# Interface notes on a 64-residue minibinder against Protein AbiQ

## The target surface

The binder covers a strongly basic face of Protein AbiQ from Selenomonadaceae. Lysines and arginines ring this face, with histidines, a few nonpolar side chains and exposed backbone between them. No binding has been measured here: the structures and the effects described both come from a prediction model.

Target sequence: MSLKFYTVDREYTDFLRKFDDRVPMEHPESYRRPYIGIILEVNDCKYFAPMSSPKAKHKNLHGKDLYKIGGGEYGIINFNNMIPVVEGCYHLLNISLEDDSYKELLYNQYRDIRRNADKIKKIATRLRGMYIHGHISPGLKGRCCNFRLLEEKCKYYEAH

Starting binder sequence: MYFDDDYYYTTPAQAYRELTPEERARVRRARANGNKTPAEWADMIRDLFGEQSDVAAFYDFLMR

Here is the predicted structure of the unmutated complex.
């Protein structure tokens, strides 16, 4: 269905990080990390995946756990760091309210992501499936969030 | 940044090392049989290495 950009509360990601240091850290002095969601819904858990700002190396990356936005020109989606989210811990990112240069990046990302939504959701579904069912190499597993543990723990979070 | 892109792969050789033993056996059987079409190889490469894999680069690596 329709994918959108979100931000996730620092308090929530800090909570998850108590259990899994693969969960992205929110730095107070940076732009809030954009997430794309809902990329997967399973066991009543909605998943968001973080995005990384573009770097030259992105065009040449390989993996089952990434999506290169605009071939890597506009960054990547890091599915290995995708997290389950709960109501009250995330907020719609309104692209139109961002600074001009960041707004332009977000629009370019959104345009590509909208066009490729089915592929993006397939990557998420497949990665979680490989992880949960143990059909995954040690290297790939080691860089993934612990999807099963986080699905359990997120239900104890109480939003302020 | 902890989840920075440092552990993704930039070469087919690196990506091949990430395959499970079963996945590597799939490659060996496909080479030995010699009967896959180019489309079937592309599908296999995307299945093994990711949906956005450079099919030509991976094929060249696998056929060495």
């Amino acid at each position: 269905m329709s994918l959108k950009f979100y931000t996730v509360d620092r308090e929530y990601t800090d909570f998850l990080r108590k259990f899994d240091d693969r969960v992205p850290m929110e730095h107070p002095e940076s732009y809030r990390r954009p997430y794309i969601g809902i990329i997967l819904e399973v066991n009543d858990c909605k998943y968001f995946a973080p995005m990384s700002s573009p770097k030259a190396k992105h065009k040449n990356l390989h993996g089952k756990d990434l999506y290169k936005i605009g071939g890597g020109e506009y960054g990547i989606i890091n599915f290995n760091n995708m997290i389950p989210v709960v109501e009250g811990c995330y907020h719609l990112l309104n692209i139109s309210l961002e600074d001009d240069s960041y707004k332009e990046l977000l629009y370019n990302q959104y345009r590509d992501i909208r066009r490729n939504a089915d592929k993006i959701k397939k990557i998420a579904t497949r990665l979680r499936g490989m992880y949960i069912h143990g059909h995954i190499s040690p290297g790939l597993k080691g860089r993934c969030c612990n999807f099963r543990l986080l699905e359990e723990k997120c239900k104890y979070y109480e939003a302020h | 940044m902890y989840f920075d892109d440092d552990y993704y792969y930039t070469t087919p050789a690196q990506a091949y090392r990430e395959l499970t033993p079963e996945e590597r056996a799939r490659v060996r059987r496909a080479r030995a049989n010699g009967n896959k079409t180019p489309a079937e190889w592309a599908d296999m490469i995307r299945d093994l290495f990711g949906e956005q894999s450079d099919v030509a680069a991976f094929y060249d690596f696998l056929m060495r």

In the starting model, the binder's N-terminal loop, residues 1 to 10, crosses the target near Pro24, Arg33, Lys57, His62 and Arg143. Binder Tyr8 sits among the target's Leu61, Leu66 and Ile76 and hydrogen-bonds to Asn78 and Asn80. Elsewhere, binder Glu23, Asp47 and Glu51 form salt bridges with target Lys64, Arg126 and Lys122. This design is the initial reference.

## The N-terminal loop and the turn after helix 3

The variant p.Phe3Leu/p.Phe49Arg ranks worse than the reference, which stays in place. Binder Phe3 lies against target Pro24, Arg33 and Asn81, while Phe49, in helix 3, makes only slight contact with Gly63 and Lys64. The model finds no definite placement for either new side chain. Arg49 would bring positive charge towards Lys64, a possible cost, but the pair cannot be separated.

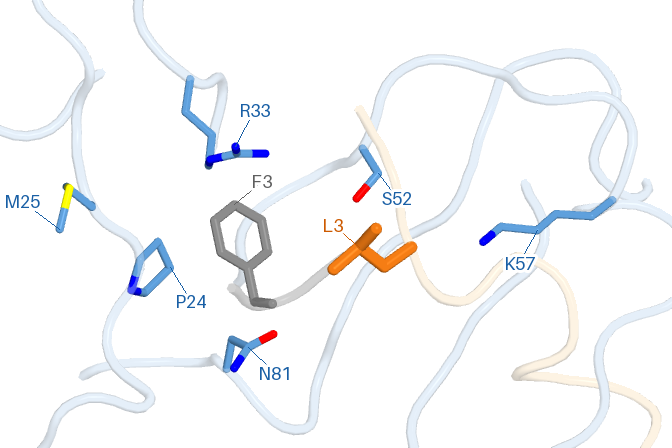
p.Phe3Leu laid onto the earlier design's pose, near target Pro24, Arg33 and Asn81, with the old side chain gray, the new one orange and target residues blue. Each close-up shows one of several predicted models, with close polar atoms joined by dashes; a bond that most other predictions lack is treated as absent in the text.

With p.Tyr9Phe/p.Thr20Lys, the binder is predicted to bind more weakly, and the reference is kept. Tyr9 pairs with target His62 through its backbone, and its side chain hydrogen-bonds to and packs against Arg143. Thr20 rests on Ile136 and Ser137. Phenylalanine lacks the hydroxyl needed for a side-chain hydrogen bond, which may contribute, but the variant's interface is not confidently placed and Lys20 could equally matter.

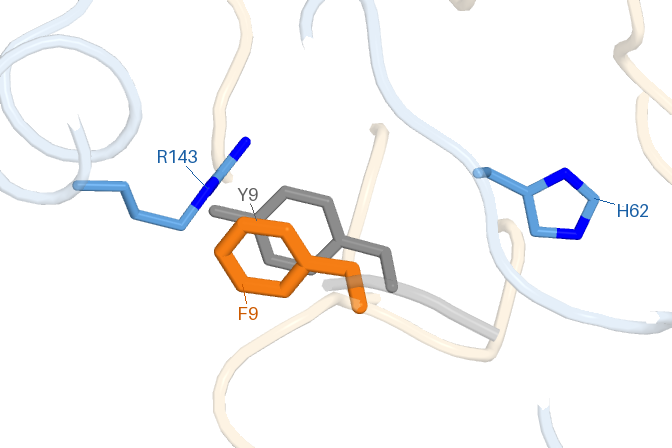
p.Tyr9Phe beside target His62 and Arg143.

The double substitution p.Phe3Ala/p.Glu23Ala is predicted to be harmful, so the reference does not change. It trims the Phe3 side chain and removes the carboxylate with which Glu23, in helix 2, forms a salt bridge to target Lys64. Alanine offers less surface at one site and no charge at the other. Either loss could weaken the predicted interface; the variant does not show which dominates.

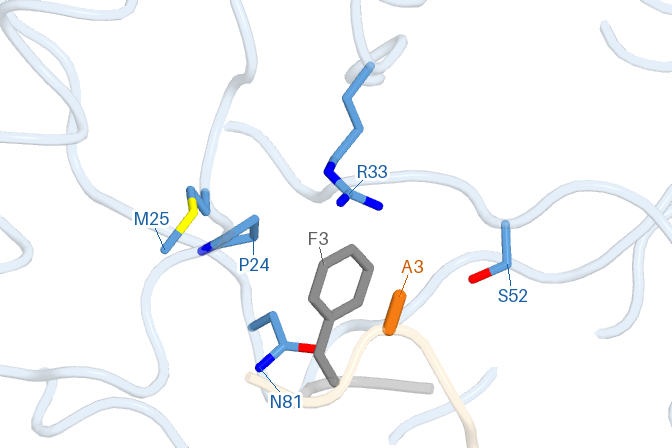
p.Phe3Ala near target Pro24, Arg33 and Asn81.

Changing the end of helix 3 and the adjoining loop, p.Leu48Glu/p.Gly50Gln ranks worse, and the reference carries on unchanged. Leu48 and Gly50 both lie at the edge of the contact, close to target Lys64, with Gly50 also near Gly63. Glu48 could in principle attract Lys64, yet no reliable contact is modelled for it or for Gln50. The contacts therefore leave the result unexplained.

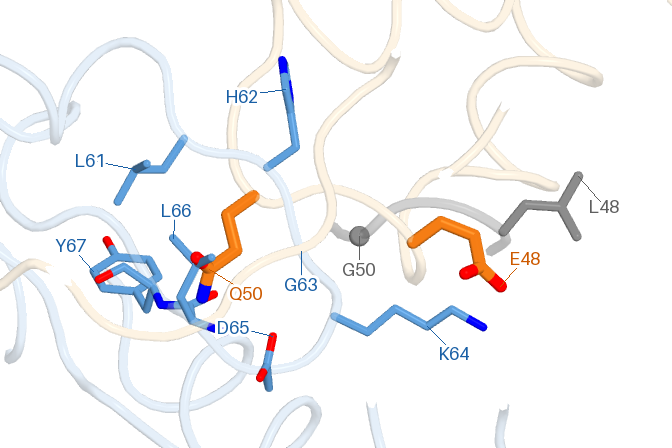
p.Leu48Glu and p.Gly50Gln laid onto the earlier design's pose, near target Gly63 and Lys64.

On its own, p.Gly50Glu is also predicted to be damaging; the reference remains as it was. The acidic side chain would be near target Lys64, so charge alone might have seemed favorable. Instead, its position is left uncertain. Glycine is the smallest residue, and a plausible inference is that this tight spot has little room for a larger one.

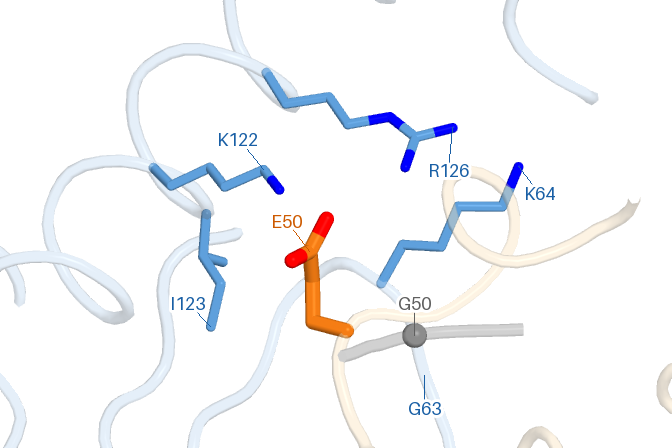
p.Gly50Glu laid onto the earlier design's pose, near target Gly63, Lys64 and Lys122.

## The N-terminal loop against the basic patch

The single substitution p.Tyr7Glu is predicted to be advantageous, and the variant becomes the reference. Tyr7 packs against target Arg143. Glu7 keeps that packing and adds a salt bridge with Arg22. A negative charge plausibly suits this position better than a neutral aromatic ring, because two arginines lie within its reach.

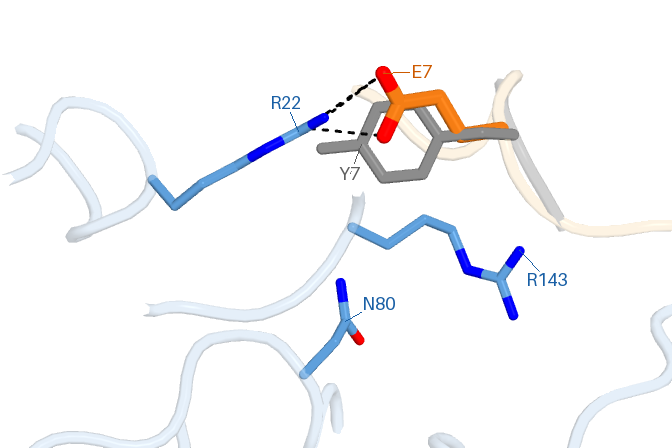
p.Tyr7Glu with target Arg22, Asn80 and Arg143.

The variant p.Asp5Glu/p.Tyr9Lys is predicted to bind much more tightly and becomes the new reference. Asp5 starts with a salt bridge to target Lys55 and a hydrogen bond to His58. The longer Glu5 keeps both, adds a salt bridge to Lys57 and hydrogen-bonds to Ser52. Lys9 retains the backbone pairing with His62 despite sitting near the like-charged Arg143. Farther away, binder Glu51 gains packing and a salt bridge with Lys122. Extra reach at position 5 may help, but the two substitutions share the credit.

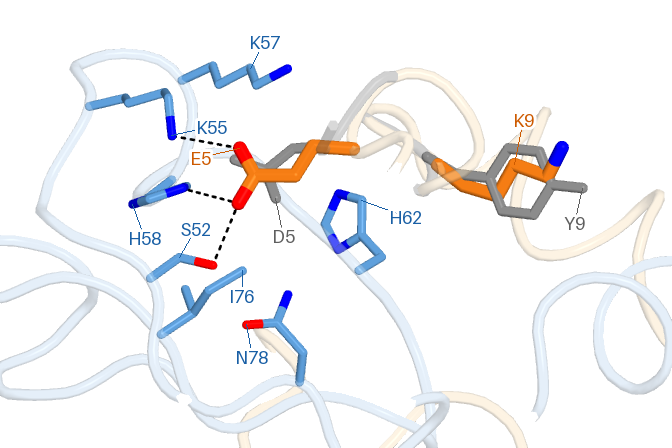
p.Asp5Glu and p.Tyr9Lys with target Ser52, Lys55, Lys57, His58 and His62.

At the very start of the loop, p.Met1Ser/p.Phe3Leu ranks better and is carried forward as the reference. Met1 has no steady contact beforehand, whereas Ser1 hydrogen-bonds to target Arg33. Phe3 touches Asn78 and Asn81; Leu3 spreads over Pro24, Arg33, Pro50, Asn78 and Asn81. Glu5 gains a hydrogen bond to Asn78 but gives up its contacts with Lys57, and Glu7 loses a backbone hydrogen bond to Arg143. The wider nonpolar contact of Leu3 may outweigh these losses, though Ser1 may also contribute.

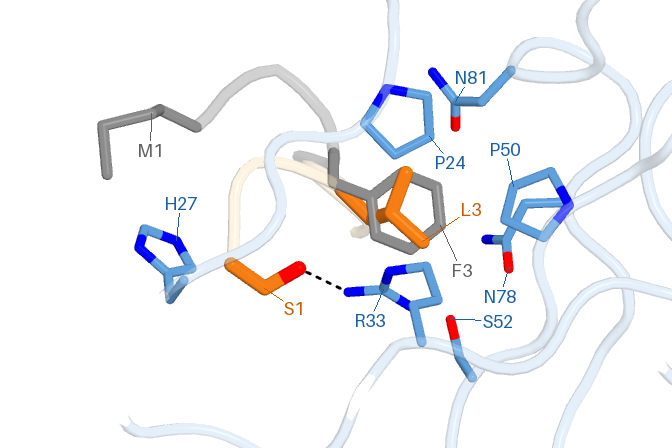
p.Met1Ser and p.Phe3Leu near target Pro24, Arg33, Pro50, Asn78 and Asn81.

Replacing the acid at position 5, p.Glu5Met is predicted to be severely damaging, and the reference is retained. Glu5 bridges to target Lys55 and hydrogen-bonds to Ser52, His58 and Asn78. Met5 keeps only a marginal contact with Lys57. An uncharged, nonpolar side chain cannot replace those polar interactions, a likely reason for the large drop.

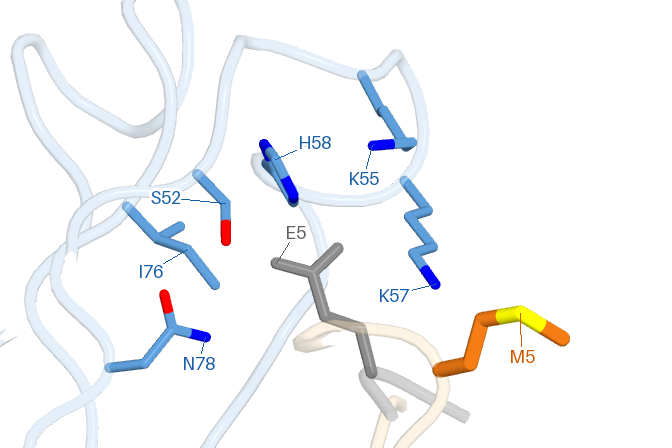
p.Glu5Met with target Ser52, Lys55, Lys57, His58 and Asn78.

Restoring the original aromatic residue, p.Lys9Tyr is predicted to bind far more weakly, so Lys9 stays in the reference. Tyr9 preserves the backbone pairing with target His62 and removes a positive charge from beside Arg143. Glu7 even regains its backbone hydrogen bond to Arg143, although Ser1 loses its bond to Arg33. These contacts do not account for so large an effect. The variant does isolate a predicted preference for lysine over tyrosine in this version of the loop.

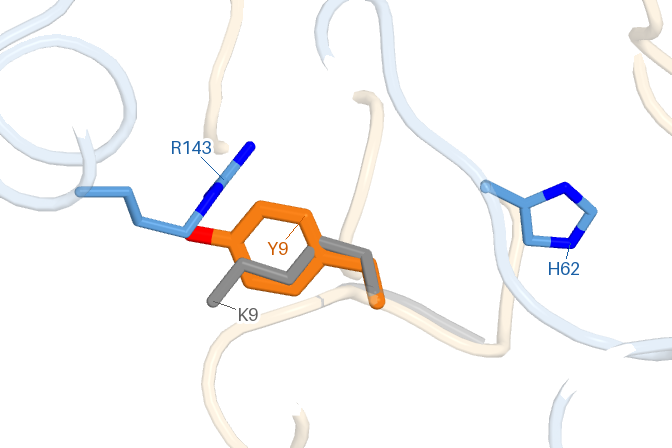
p.Lys9Tyr beside target His62 and Arg143.

One residue along, p.Thr10Met ranks far worse and leaves the reference unchanged. The backbone of Thr10 hydrogen-bonds to target His62. Methionine is bulkier and lacks threonine's hydroxyl, so a poorer local fit is possible. With no confident placement for Met10, the contacts cannot settle the cause.

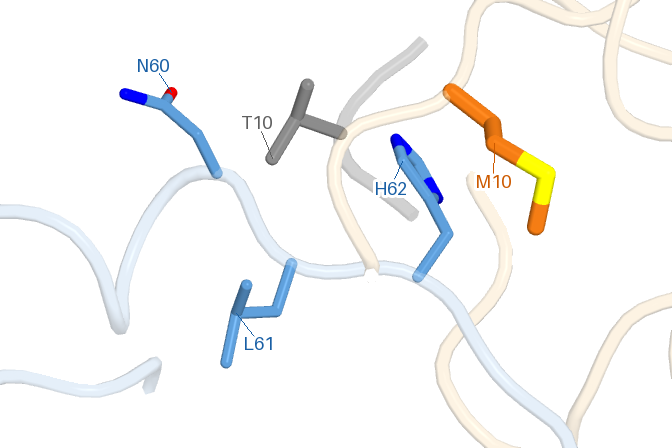
p.Thr10Met near target Asn60, Leu61 and His62.

## Helix 3 and the lysine-rich helix

The variant p.Asp47Gln/p.Ala56Pro is predicted to be very harmful, and the reference holds. Asp47, in helix 3, forms a salt bridge with target Arg126; the neutral Gln47 only grazes Arg126 and Lys64. Position 56, in helix 4, has no steady target contact before or after. Losing a charge pair and putting proline in a helix are both plausible costs, and they remain entangled.

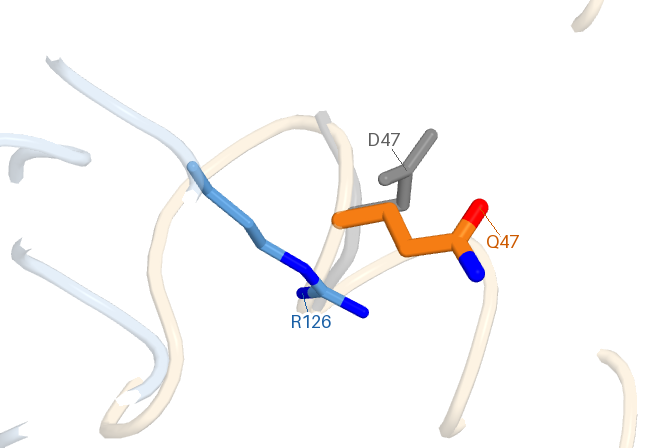
p.Asp47Gln beside target Arg126.

Shortening one acid, p.Glu51Asp is predicted to be unfavorable, so Glu51 remains in the reference. Glu51 packs over target Lys119, Lys122 and Ile123 and bridges to Lys122. Asp51 has the same charge but merely brushes Lys119. The shorter side chain probably fails to reach the rest of this surface.

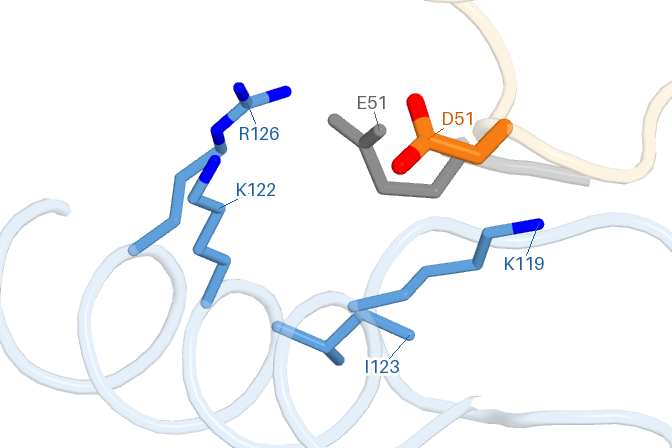
p.Glu51Asp with target Lys119, Lys122 and Ile123.

The combination p.Asp47Gln/p.Glu51Leu ranks far worse, and the reference is not replaced. Gln47 again loses the salt bridge with target Arg126, touching Lys64 only lightly. Leu51 still packs on Lys119 and Lys122, without the charge pairing or the contact with Ile123. Two salt bridges disappear together, which may explain the fall without assigning it to one position.

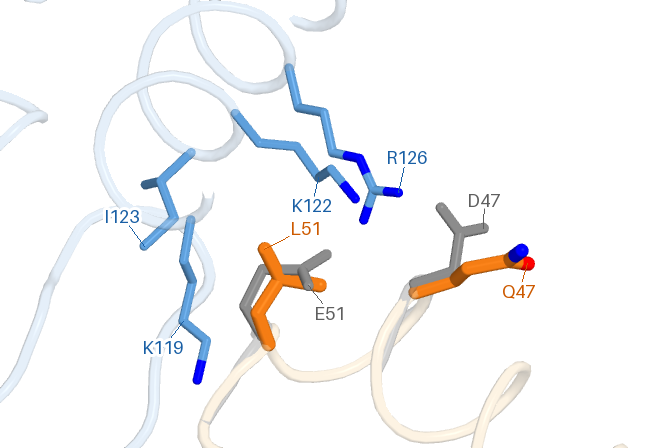
p.Asp47Gln and p.Glu51Leu with target Lys119, Lys122, Ile123 and Arg126.

The pair p.Glu5Gln/p.Glu23Tyr is predicted to be strongly damaging; the reference keeps both glutamates. Glu5 serves target Lys55 and its polar neighbors, while Glu23 bridges to Lys64. Both replacements are uncharged, so neither can restore a salt bridge. The model places neither one confidently, and their effects cannot be divided.

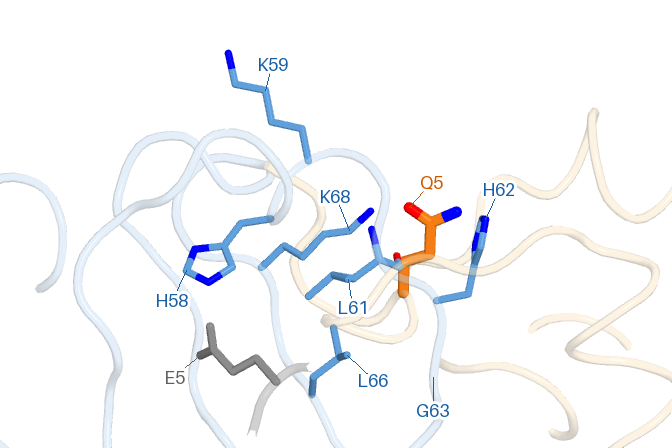
p.Glu5Gln laid onto the earlier design's pose, near target His58, Leu61 and His62.

Joining the two ends of the interface, p.Tyr2Glu/p.Glu51Leu is predicted to bind better and becomes the reference. Tyr2 packs on target His27; Glu2 instead forms a salt bridge with Lys55. Leu51 gives up the bridge to Lys122 but keeps its packing on Lys119, Lys122 and Ile123. Ser1 exchanges its hydrogen bond to Arg33 for a backbone one to His27, and Thr10 loses its backbone bond to His62. The new charge pair at position 2 may offset the one lost at 51, but the gain belongs to the combination.

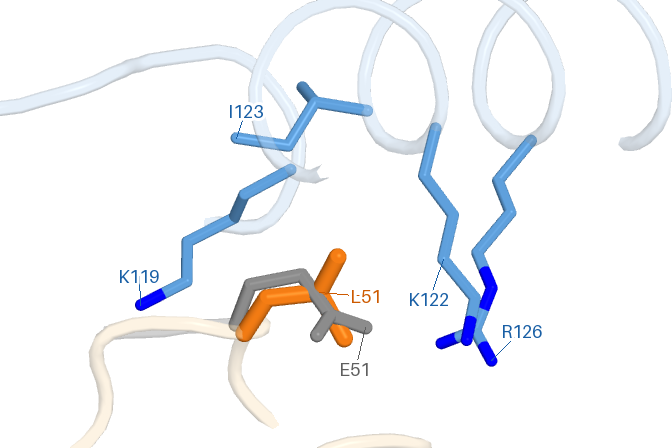
p.Glu51Leu with target Lys119, Lys122 and Ile123.

## The Gln52 and Phe58 contacts

The variant p.Gln52Met/p.Phe58Tyr is predicted to be highly damaging, and the reference stands. Gln52 packs on target Tyr67 and Lys68, and its side chain hydrogen-bonds to the backbone of Lys68. Phe58, in helix 4, packs on His62. Methionine cannot make glutamine's polar interaction, a possible reason for the decline, but neither new side chain is placed confidently and Tyr58 may also matter.

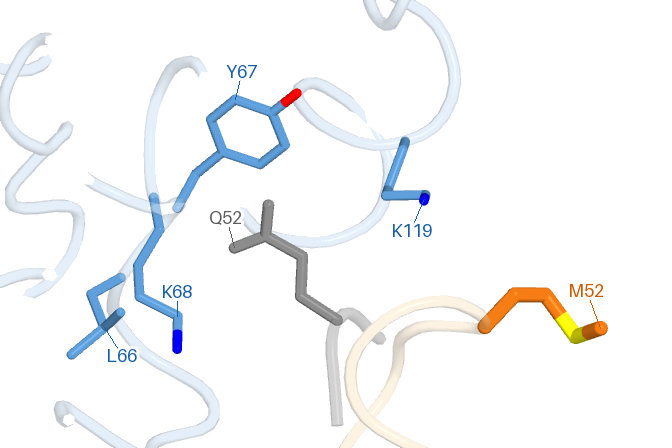
p.Gln52Met laid onto the earlier design's pose, near target Tyr67, Lys68 and Lys119.

## The complete interface

The best design overall is the Tyr2Glu/Glu51Leu variant, which includes the earlier changes at positions 1, 3, 5, 7 and 9. It ranks far better than the starting design, with a confidently predicted interface.

Final binder sequence: SELDEDEYKTTPAQAYRELTPEERARVRRARANGNKTPAEWADMIRDLFGLQSDVAAFYDFLMR

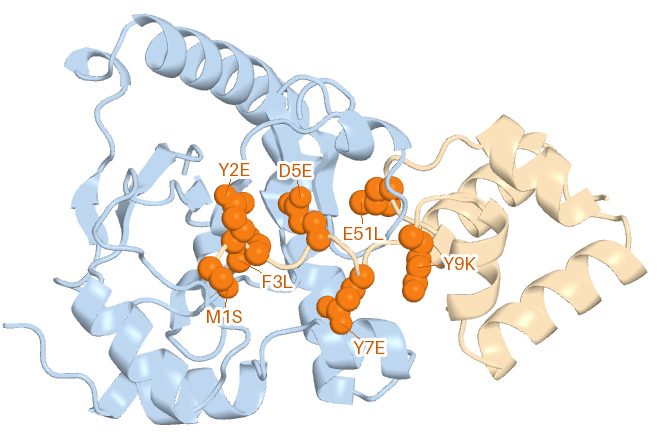
The whole final complex, with the target pale blue, the binder pale orange and the side chains that differ from the start shown as orange spheres.

## What this target wants from a binder

The predictions favor an acidic N-terminal loop against this basic face. Position 7 gives the cleanest case for glutamate, near target Arg22 and Arg143. Position 5 also favors glutamate: methionine alone is very costly, and glutamine fails in a paired variant. Glutamate at position 2 is promising beside Lys55, but was tried only in combination.

Charge is not the whole rule. Lys9 is strongly preferred to tyrosine, for reasons the contacts do not reveal, and Thr10 is best kept over methionine. Leucine at position 3 suits the patch around Pro24 and Pro50 in the improved loop, though it appears in a losing pair as well.

Farther along, the predictions favor keeping Glu23 and Asp47 opposite Lys64 and Arg126, although every test of these two involved a second substitution. Position 51 needs enough length to cover Lys119, Lys122 and Ile123: glutamate or leucine can do so, while aspartate falls short. Gly50 is best left small, and the Gln52 and Phe58 pair left intact. The main things to avoid are neutralizing acids that face lysine or arginine, and assuming that any added acid will help.